# Nanobody mutations against a Daejeonella zinc ribbon protein

The target is a putative zinc ribbon domain-containing protein from Daejeonella.

Target sequence: MENKNLCQSCSMPIEIDHVKGSEIDGSKSSEYCMYCYENGAFKEPGMSLGQMISVVETQMEKMNLPLKLIEASINKIPKLSRWKI

Starting nanobody, numbered sequentially rather than by an antibody scheme: EVQLVESGGGLVQAGGSLRLSCAASGFTIGNYATYWYRQAPGKEREWVAAILRRGITVYADSVKGRFTISRDNSKNTVYLQMNSLKPEDTAVYYCNVYDVSLSGRTVNYWGQGTQVTVSS

Modelled complex:
């Protein structure tokens, strides 16, 4: 339904290799972006879902993205694999 | 001083409804994102719903379709309307204002919580 190649932490598209995070062996992550994930670990492993939502909203507002796009991205976040329990 | 005060909790039968309030003082709640969390005994606190600065609402899957978050700026208050309540909704409900401003400053305010108990 939505873009399938999304960061499973923040919903950022990760179709391009240079925005993908890194594994410990230096290979590119297939699941997480470079802003969330580095060297095989989350950069902020203690971050809550609510904190991620606030960070994403703030970053998208800084980029002057339309409200509909911000809403769509935010509503994907609770369904991403990092946040599923 | 900054304060968040939750109210509206109580005992209700399964299938019933409650409306929680989060009243803010010392700041304007509509300038910030507001979150509801809940914590059942012996469990980790879990996120329930949010209403963002521009009015975007987002819900945990476990409550979507049953709970509605809203904001009344004239009363400086955020609400959580909880319908079709189930025993697994039993928890202390907390109001949280968390925001990373465009200037990079972080706010993180919590209320004291209000108990919701849903009997079977």
């Amino acid at each position: 339904m939505e873009n399938k190649n999304l960061c499973q932490s923040c919903s950022m598209p990760i179709e391009i290799d240079h925005v993908k995070g890194s594994e410990i062996d230096g290979s590119k992550s297939s699941e997480y972006c470079m802003y969330c994930y580095e060297n095989g670990a989350f950069k902020e492993p203690g971050m809550s879902l609510g904190q991620m939502i606030s960070v994403v909203e703030t970053q998208m507002e800084k980029m002057n993205l339309p409200l509909k796009l911000i809403e769509a991205s935010i509503n994907k976040i609770p369904k991403l694999s990092r946040w599923k329990i | 001083e900054v304060q968040l005060v939750e109210s509206g909790g109580g005992l209700v039968q399964a299938g019933g409804s409650l409306r929680l309030s989060c009243a803010a003082s010392g700041f304007t709640i509509g300038n910030y994102a507001t979150y509801w969390y809940r914590q059942a005994p012996g469990k980790e606190r879990e996120w329930v719903a949010a209403i963002l600065r521009r009015g975007i609402t987002v819900y945990a899957d476990s409550v979507k379709g049953r709970f509605t978050i809203s904001r009344d700026n004239s009363k400086n208050t955020v609400y959580l309307q909880m319908n079709s309540l189930k025993p697994e909704d039993t928890a202390v409900y907390y109001c949280n204002v968390y925001d990373v401003s465009l200037s990079g400053r972080t706010v993180n305010y919590w209320g004291q919580g209000t108990q919701v108990t849903v009997s079977s």

All structures and binding effects here are computed, not measured, and may be mistaken.

## The CDRs facing target Ser54 to Lys62

With the starting nanobody as the baseline, what does A33D in CDR1 do? Predicted affinity rises. Binder Ala33 only grazes target Glu57, and Asp33 puts a negative charge beside that same acid. Hydrogen bonds also disappear from binder Tyr35 to the target Ser54 backbone and from binder Arg53 to target Thr58. These contacts do not explain the gain, but A33D enters the baseline.

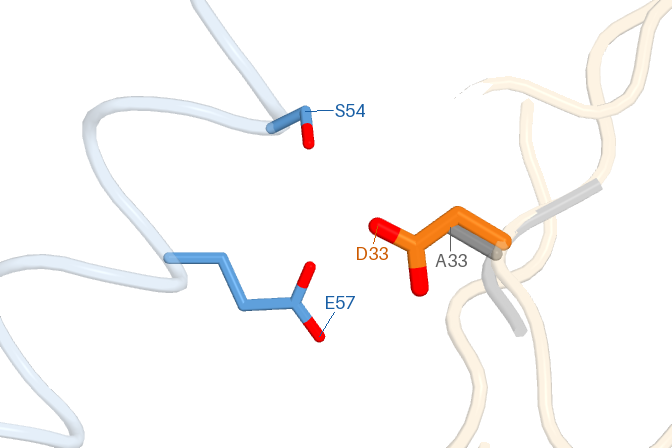
A33D is shown with the old side chain in gray, the new one in orange, and target Ser54 and Glu57 in blue. These views use one predicted model apiece and draw its polar contacts as dashes; the text follows the consensus of the predictions, so the two can differ.

How does L102F, an aromatic substitution in CDR3, fare? The design ranks about the same. Binder Leu102 brushes target Thr58 and Lys62, while Phe102 rests more fully against Lys62. A ring can lie along the hydrocarbon part of a lysine, but that brings no clear benefit here, and the baseline keeps Leu102.

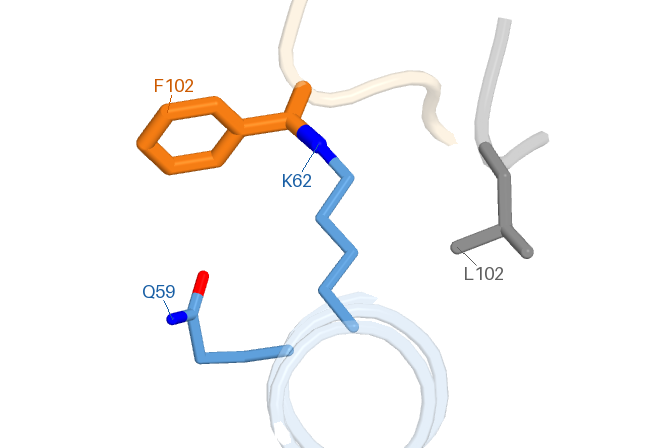
L102F appears beside target Gln59 and Lys62, with the old binder laid onto the new pose.

What follows from Y35R/R53P/T57V, spanning CDR1 and CDR2? The nanobody is far less likely to bind, by the model. In the baseline, binder Tyr35 hydrogen-bonds to the backbone of target Gly50 and lies against Gly50 and Ile53. Binder Arg53 forms salt bridges with target Glu57 and Glu61, while binder Thr57 hardly reaches target Asn75. The variant cannot be placed reliably, so its contacts are unknown. Losing the ring and the salt bridges is a plausible cause, and the mutations are dropped.

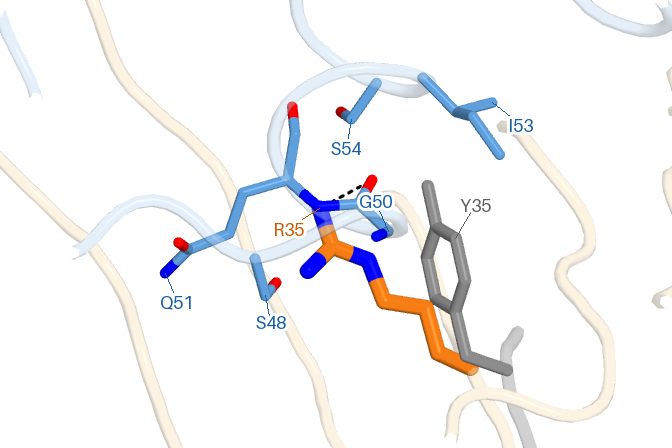
Y35R is shown with target Ser48, Gly50, Gln51, Ile53 and Ser54.

Where does D33N/R53K/L102F, with a mutation in each CDR, rank? It ranks higher and becomes the baseline. Binder Asn33 replaces the like-charge pairing with hydrogen bonds to target Ser54 and Glu57. Binder Lys53 keeps the salt bridge to target Glu57 but not to Glu61. Binder Phe102 covers target Thr58, Glu61 and Lys62, and its backbone hydrogen-bonds to Lys62.

Target Ser54 also gains hydrogen bonds from binder Tyr35 and the Tyr98 backbone, while losing its bond to the binder's Val100 backbone. A neutral amide, able to donate and accept, may suit this polar patch better than an acid, though the round isolates no single mutation.

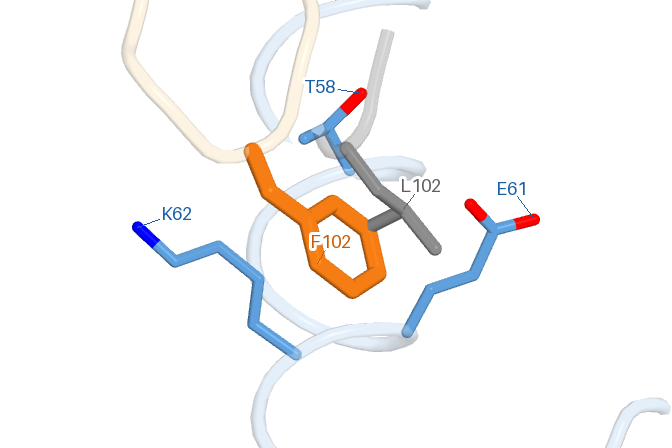
L102F is shown with target Thr58, Glu61 and Lys62.

What is the effect of N33H/F102L? Predicted binding is much weaker, so the baseline stands. Binder His33 still hydrogen-bonds to target Glu57 but merely leans on Ser54, and binder Leu102 retains only the packing against target Lys62. Binder Tyr35 loses its hydrogen bonds to target Ser54, which bonds to the binder's Val100 backbone again, and binder Lys53 loses its salt bridge. The bulkier histidine may disturb its neighbors, and the leucine covers less surface, so either could contribute.

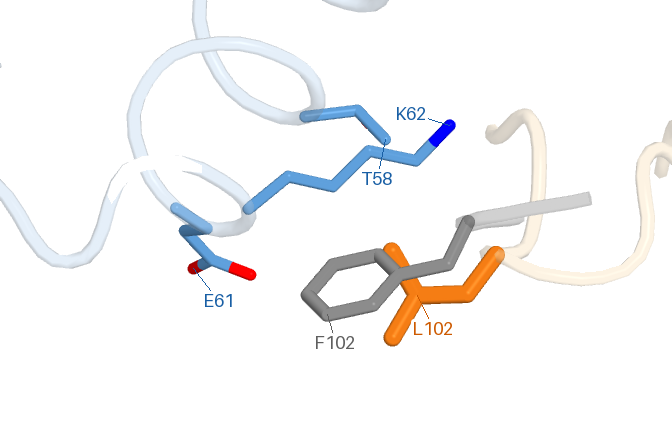
F102L appears next to target Thr58, Glu61 and Lys62.

How does the model treat N33G/K53T/S101Y? The combination is predicted to be severely damaging and is discarded. Glycine lacks the amide that binder Asn33 offers target Ser54 and Glu57, and threonine lacks the charge that binder Lys53 pairs with that glutamate. In CDR3, a large ring replaces binder Ser101, which only skims target Thr58. No dependable pose emerges, so blaming the missing polar groups is an inference.

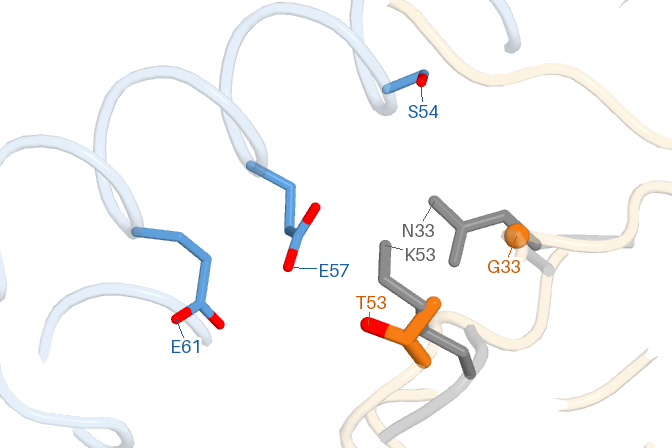
N33G and K53T are shown with target Ser54, Glu57 and Glu61.

## Aromatic and aliphatic contacts across the CDRs

What happens with Y98T alone, in CDR3? Predicted affinity falls sharply. Binder Tyr98 lies across target Gln51 and Ser54 and bonds to Ser54 through its backbone, whereas Thr98 keeps only the Gln51 contact. Target Ser54 loses its hydrogen bonds to binder Asn33 and Tyr35 and takes up binder Asp99 and the Val100 backbone instead. The ring therefore seems to support the surrounding polar network as well as filling space. Tyr98 stays in the baseline.

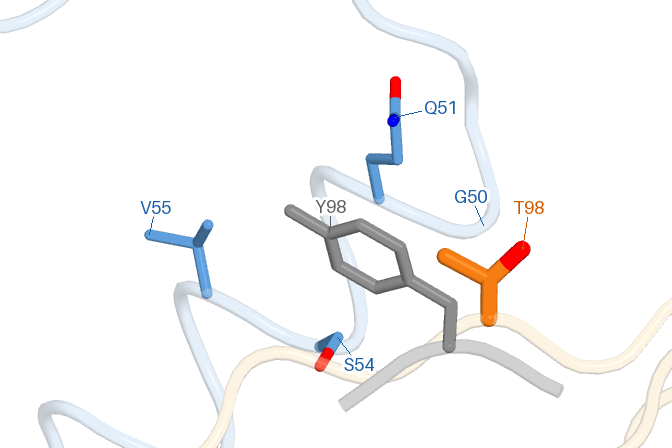
Y98T is shown among target Gly50, Gln51, Ser54 and Val55.

How does CDR2 respond to R54Y/I56F/V58I? The variant ranks far lower and is set aside. In the baseline, binder Arg54 pairs with target Glu61 and rests on Leu67. Binder Ile56 fits against target Leu67, Ile70 and Glu71, and binder Val58 meets target Asn75 and Pro78. Although much of this patch is hydrophobic, the model finds no convincing placement for the variant. Crowding or the loss of the arginine's charge could be responsible.

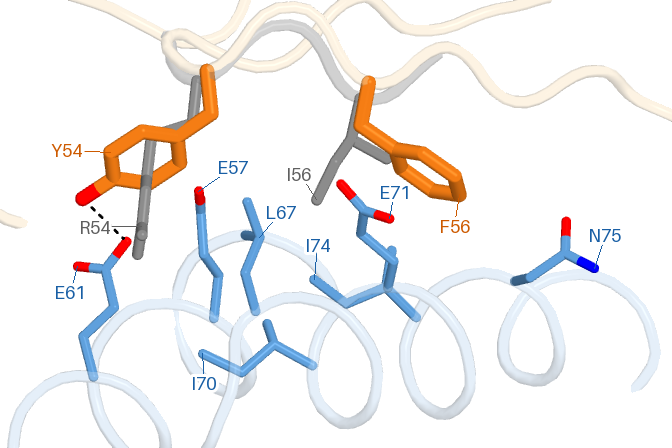
R54Y and I56F appear with target residues including Glu61, Leu67, Ile70, Glu71 and Ile74.

What does Y98D/V100L do in CDR3? It makes predicted binding far weaker, and neither mutation is kept. Binder Asp98 scarcely reaches target Gln51 and gives up the tyrosine's hold on Ser54. Binder Leu100 extends beyond target Val55 to Met47 and Gln51 but lacks the valine's backbone hydrogen bond to Thr58.

Binder Trp47, Arg54 and Ile56 gain packing, yet binder Asn33 loses its bond to target Glu57, and binder Tyr35 lets go of target Ile53 and the Ser54 backbone. The added packing apparently cannot make up for these losses. Given Y98T, removing the ring is a likely contributor.

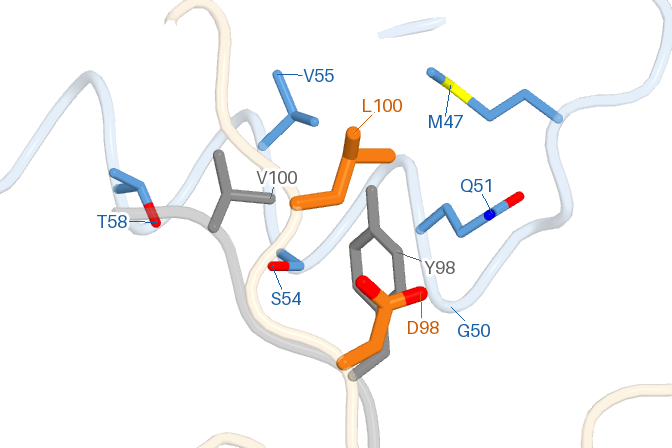
Y98D and V100L are shown with target Met47, Gly50, Gln51, Ser54, Val55 and Thr58.

Which way does Y35A/K53Q move predicted affinity? It falls steeply, leaving the baseline unchanged. Alanine cannot reproduce the way binder Tyr35 lies against target Gly50 and Ile53 and hydrogen-bonds to Gly50 and Ser54. Neutral glutamine cannot replace the salt bridge from binder Lys53 to target Glu57. Glycine leaves a helix backbone exposed, which may be why a flat ring suits this spot, but the variant has no reliable pose and the two losses cannot be separated.

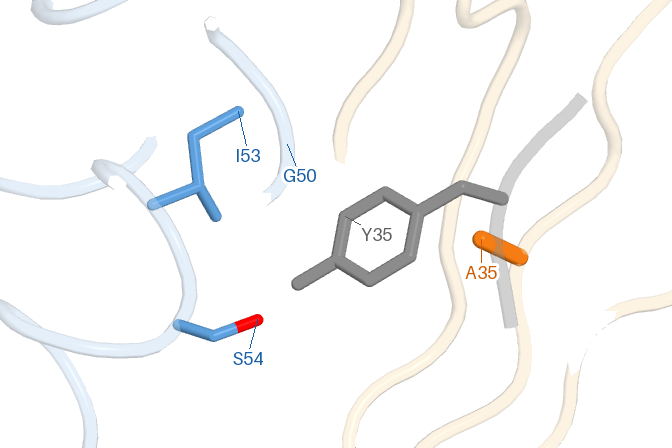
Y35A is shown facing target Gly50, Ile53 and Ser54.

What comes of placing a positive charge in CDR3 with V100R? The mutation is predicted to be strongly damaging. Binder Arg100 keeps the valine's contacts with target Val55 and Thr58, adding a salt bridge to target Glu44 and a backbone hydrogen bond to Ser54. However, binder Asn33 and Tyr35 lose their hydrogen bonds to that serine, as they do with Y98T. This suggests that the network is worth more than the new charge pair, and the baseline retains Val100.

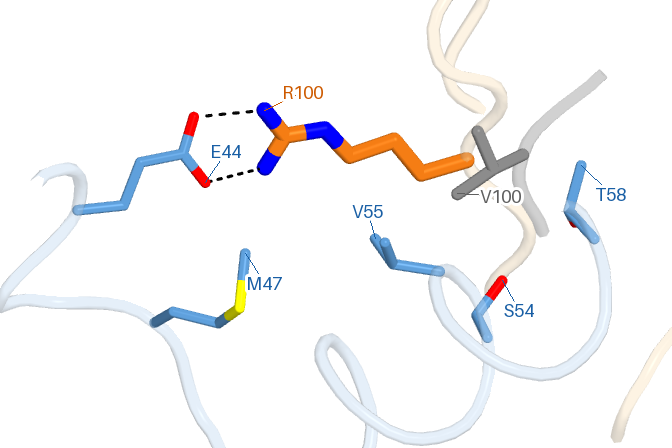
V100R appears with target Glu44, Met47, Ser54, Val55 and Thr58.

## CDR2, CDR3 and the rim of the interface

How does T57I/S101D, in CDR2 and CDR3, compare with the baseline? It is predicted to be advantageous, and both mutations are carried forward. Binder Ile57 only grazes target Asn75, and binder Asp101 only grazes target Thr58, just as their predecessors do. The changes appear next door, where binder Ile56 gains packing against target Ile74 and binder Val100 against target Thr58. The mutations may adjust how the loops sit, though neither is tested alone.

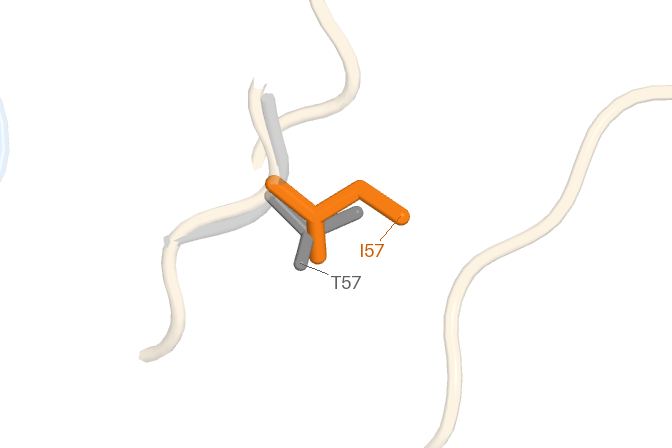
T57I is shown with no target residue close enough to be drawn.

What does L52P do to CDR2? By the model, it leaves the nanobody much less likely to bind, so Leu52 stays. This binder leucine nestles against target Ile53 and Glu57, and the proline variant yields no trustworthy pose. Proline has less reach, lacks a backbone NH and restricts backbone angles. It may both remove the packing and displace the neighboring binder Lys53 and Arg54.

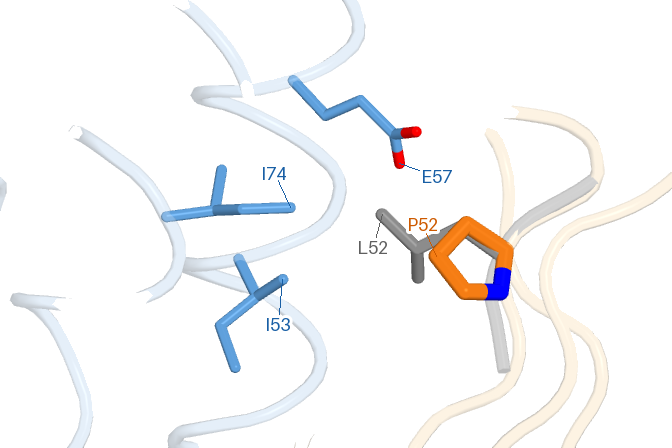
L52P is shown near target Ile53, Glu57 and Ile74.

Where does N33S/V100I/S103D land? It ranks much lower than the baseline and is not adopted. Binder Ser33 loses the asparagine's hydrogen bonds and hardly reaches target Glu57. Binder Ile100 adds a backbone bond to target Ser54 but stops packing against Thr58, and binder position 103 makes no lasting contact before or after. Binder Tyr35 again loses its bonds to target Ser54, and binder Lys53 its salt bridge. Serine may be too short to span target Ser54 and Glu57, although the larger isoleucine could also shift the fit.

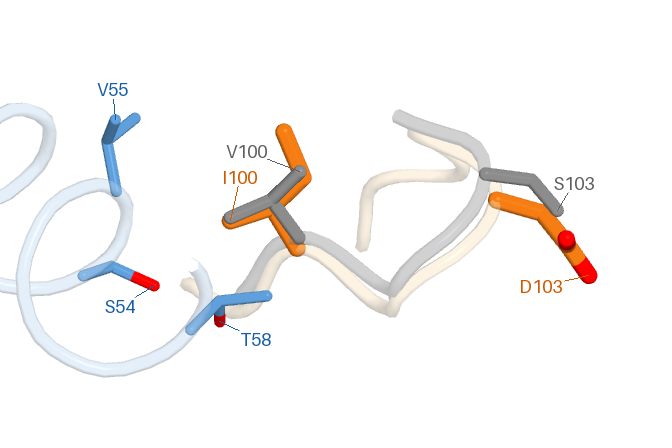
V100I and S103D appear with target Ser54, Val55 and Thr58.

What is the net effect of Y35D/L52H/D99L? Predicted binding is far weaker, and the baseline holds. D99L removes a binder acid from beside target Glu57, which in principle relieves repulsion. But Y35D takes away the ring that engages target Gly50, Ile53 and Ser54, and L52H puts a polar group where leucine meets target Ile53. Those costs probably dominate, though the model cannot settle on a pose and the effect of D99L alone is unknown.

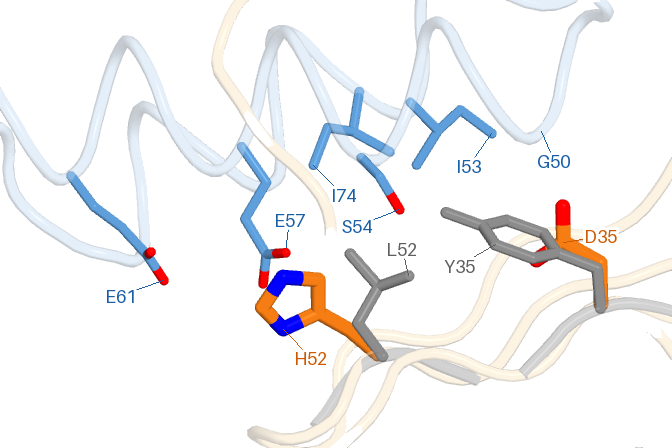
Y35D and L52H, laid onto the earlier design's pose, are shown with target Gly50, Ile53, Ser54, Glu57, Glu61 and Ile74.

How does N108P, near the end of CDR3, fare? Predicted affinity falls a long way, and the mutation is dropped. Binder Asn108 makes only glancing contact with target Gln51, yet the variant has no credible bound pose. So slight a contact does not explain the result. Proline may instead distort the loop that presents binder Tyr98, Val100 and Phe102.

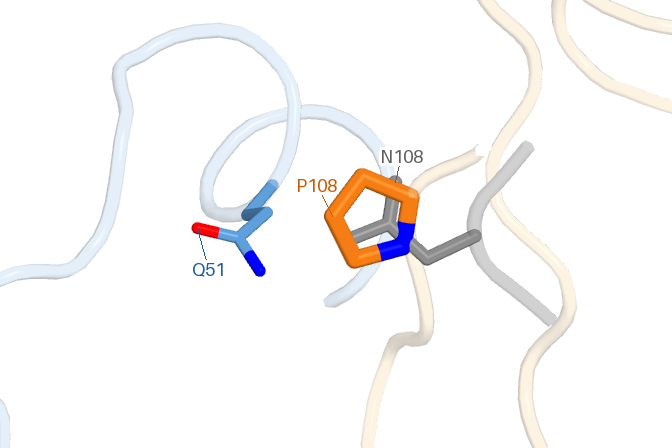
N108P is shown beside target Gln51.

What about L52I/F102Y, in CDR2 and CDR3? The design ranks lower, and neither mutation is kept. Binder Ile52 still touches target Glu57 but loses the leucine's contact with Ile53. Binder Tyr102 reproduces the phenylalanine's contacts with target Thr58, Glu61 and Lys62. Isoleucine branches closer to the backbone and may fit less well, but a cost from the added hydroxyl cannot be excluded.

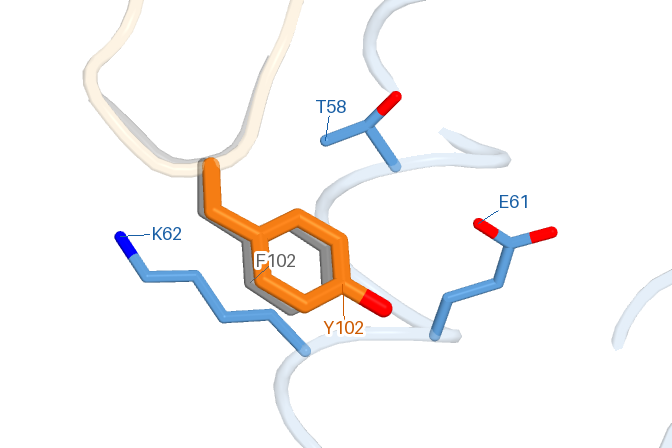
F102Y is shown with target Thr58, Glu61 and Lys62.

## The whole interface

The best design carries A33N/R53K/T57I/S101D/L102F relative to the start. It ranks far higher than the starting nanobody, and its interface is predicted with confidence.

Final sequence: EVQLVESGGGLVQAGGSLRLSCAASGFTIGNYNTYWYRQAPGKEREWVAAILKRGIIVYADSVKGRFTISRDNSKNTVYLQMNSLKPEDTAVYYCNVYDVDFSGRTVNYWGQGTQVTVSS

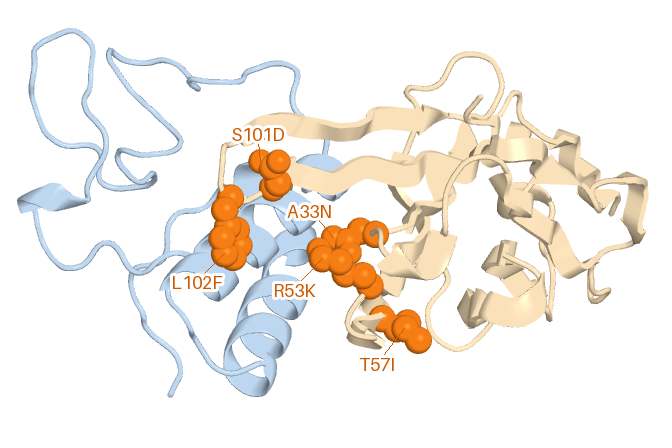
The final complex has the target in pale blue and the binder in pale orange, with orange spheres marking side chains that differ from the start.

The predictions favor a binder organized around target Ser54 and Glu57. An amide at binder position 33 bridges them, while binder Tyr35 and Tyr98 lie against the helix and hydrogen-bond to the serine. Further along, the favored binder residues are a compact valine at 100 against target Val55 and Thr58, and phenylalanine at 102 against target Thr58, Glu61 and Lys62, although L102F alone brings no clear gain.

In CDR2, the favored design sets positive Lys53 and Arg54 opposite target Glu57 and Glu61. Aliphatic binder Leu52, Ile56 and Val58 cover the hydrophobic surface formed by target Ile53, Leu67, Ile70, Ile74 and Pro78. The binder's framework adds Tyr37 against target Ser48 and Trp47 against target Leu49 and Pro78, though no round tests them.

The predictions argue against proline at binder positions 52 and 108, arginine at 100, and removing the ring at 98. They also disfavor the combinations that replace binder Tyr35 or Asn33 or load CDR2 with aromatic rings. Above all, they favor preserving the hydrogen bonds around target Ser54 over trading them for new contacts elsewhere.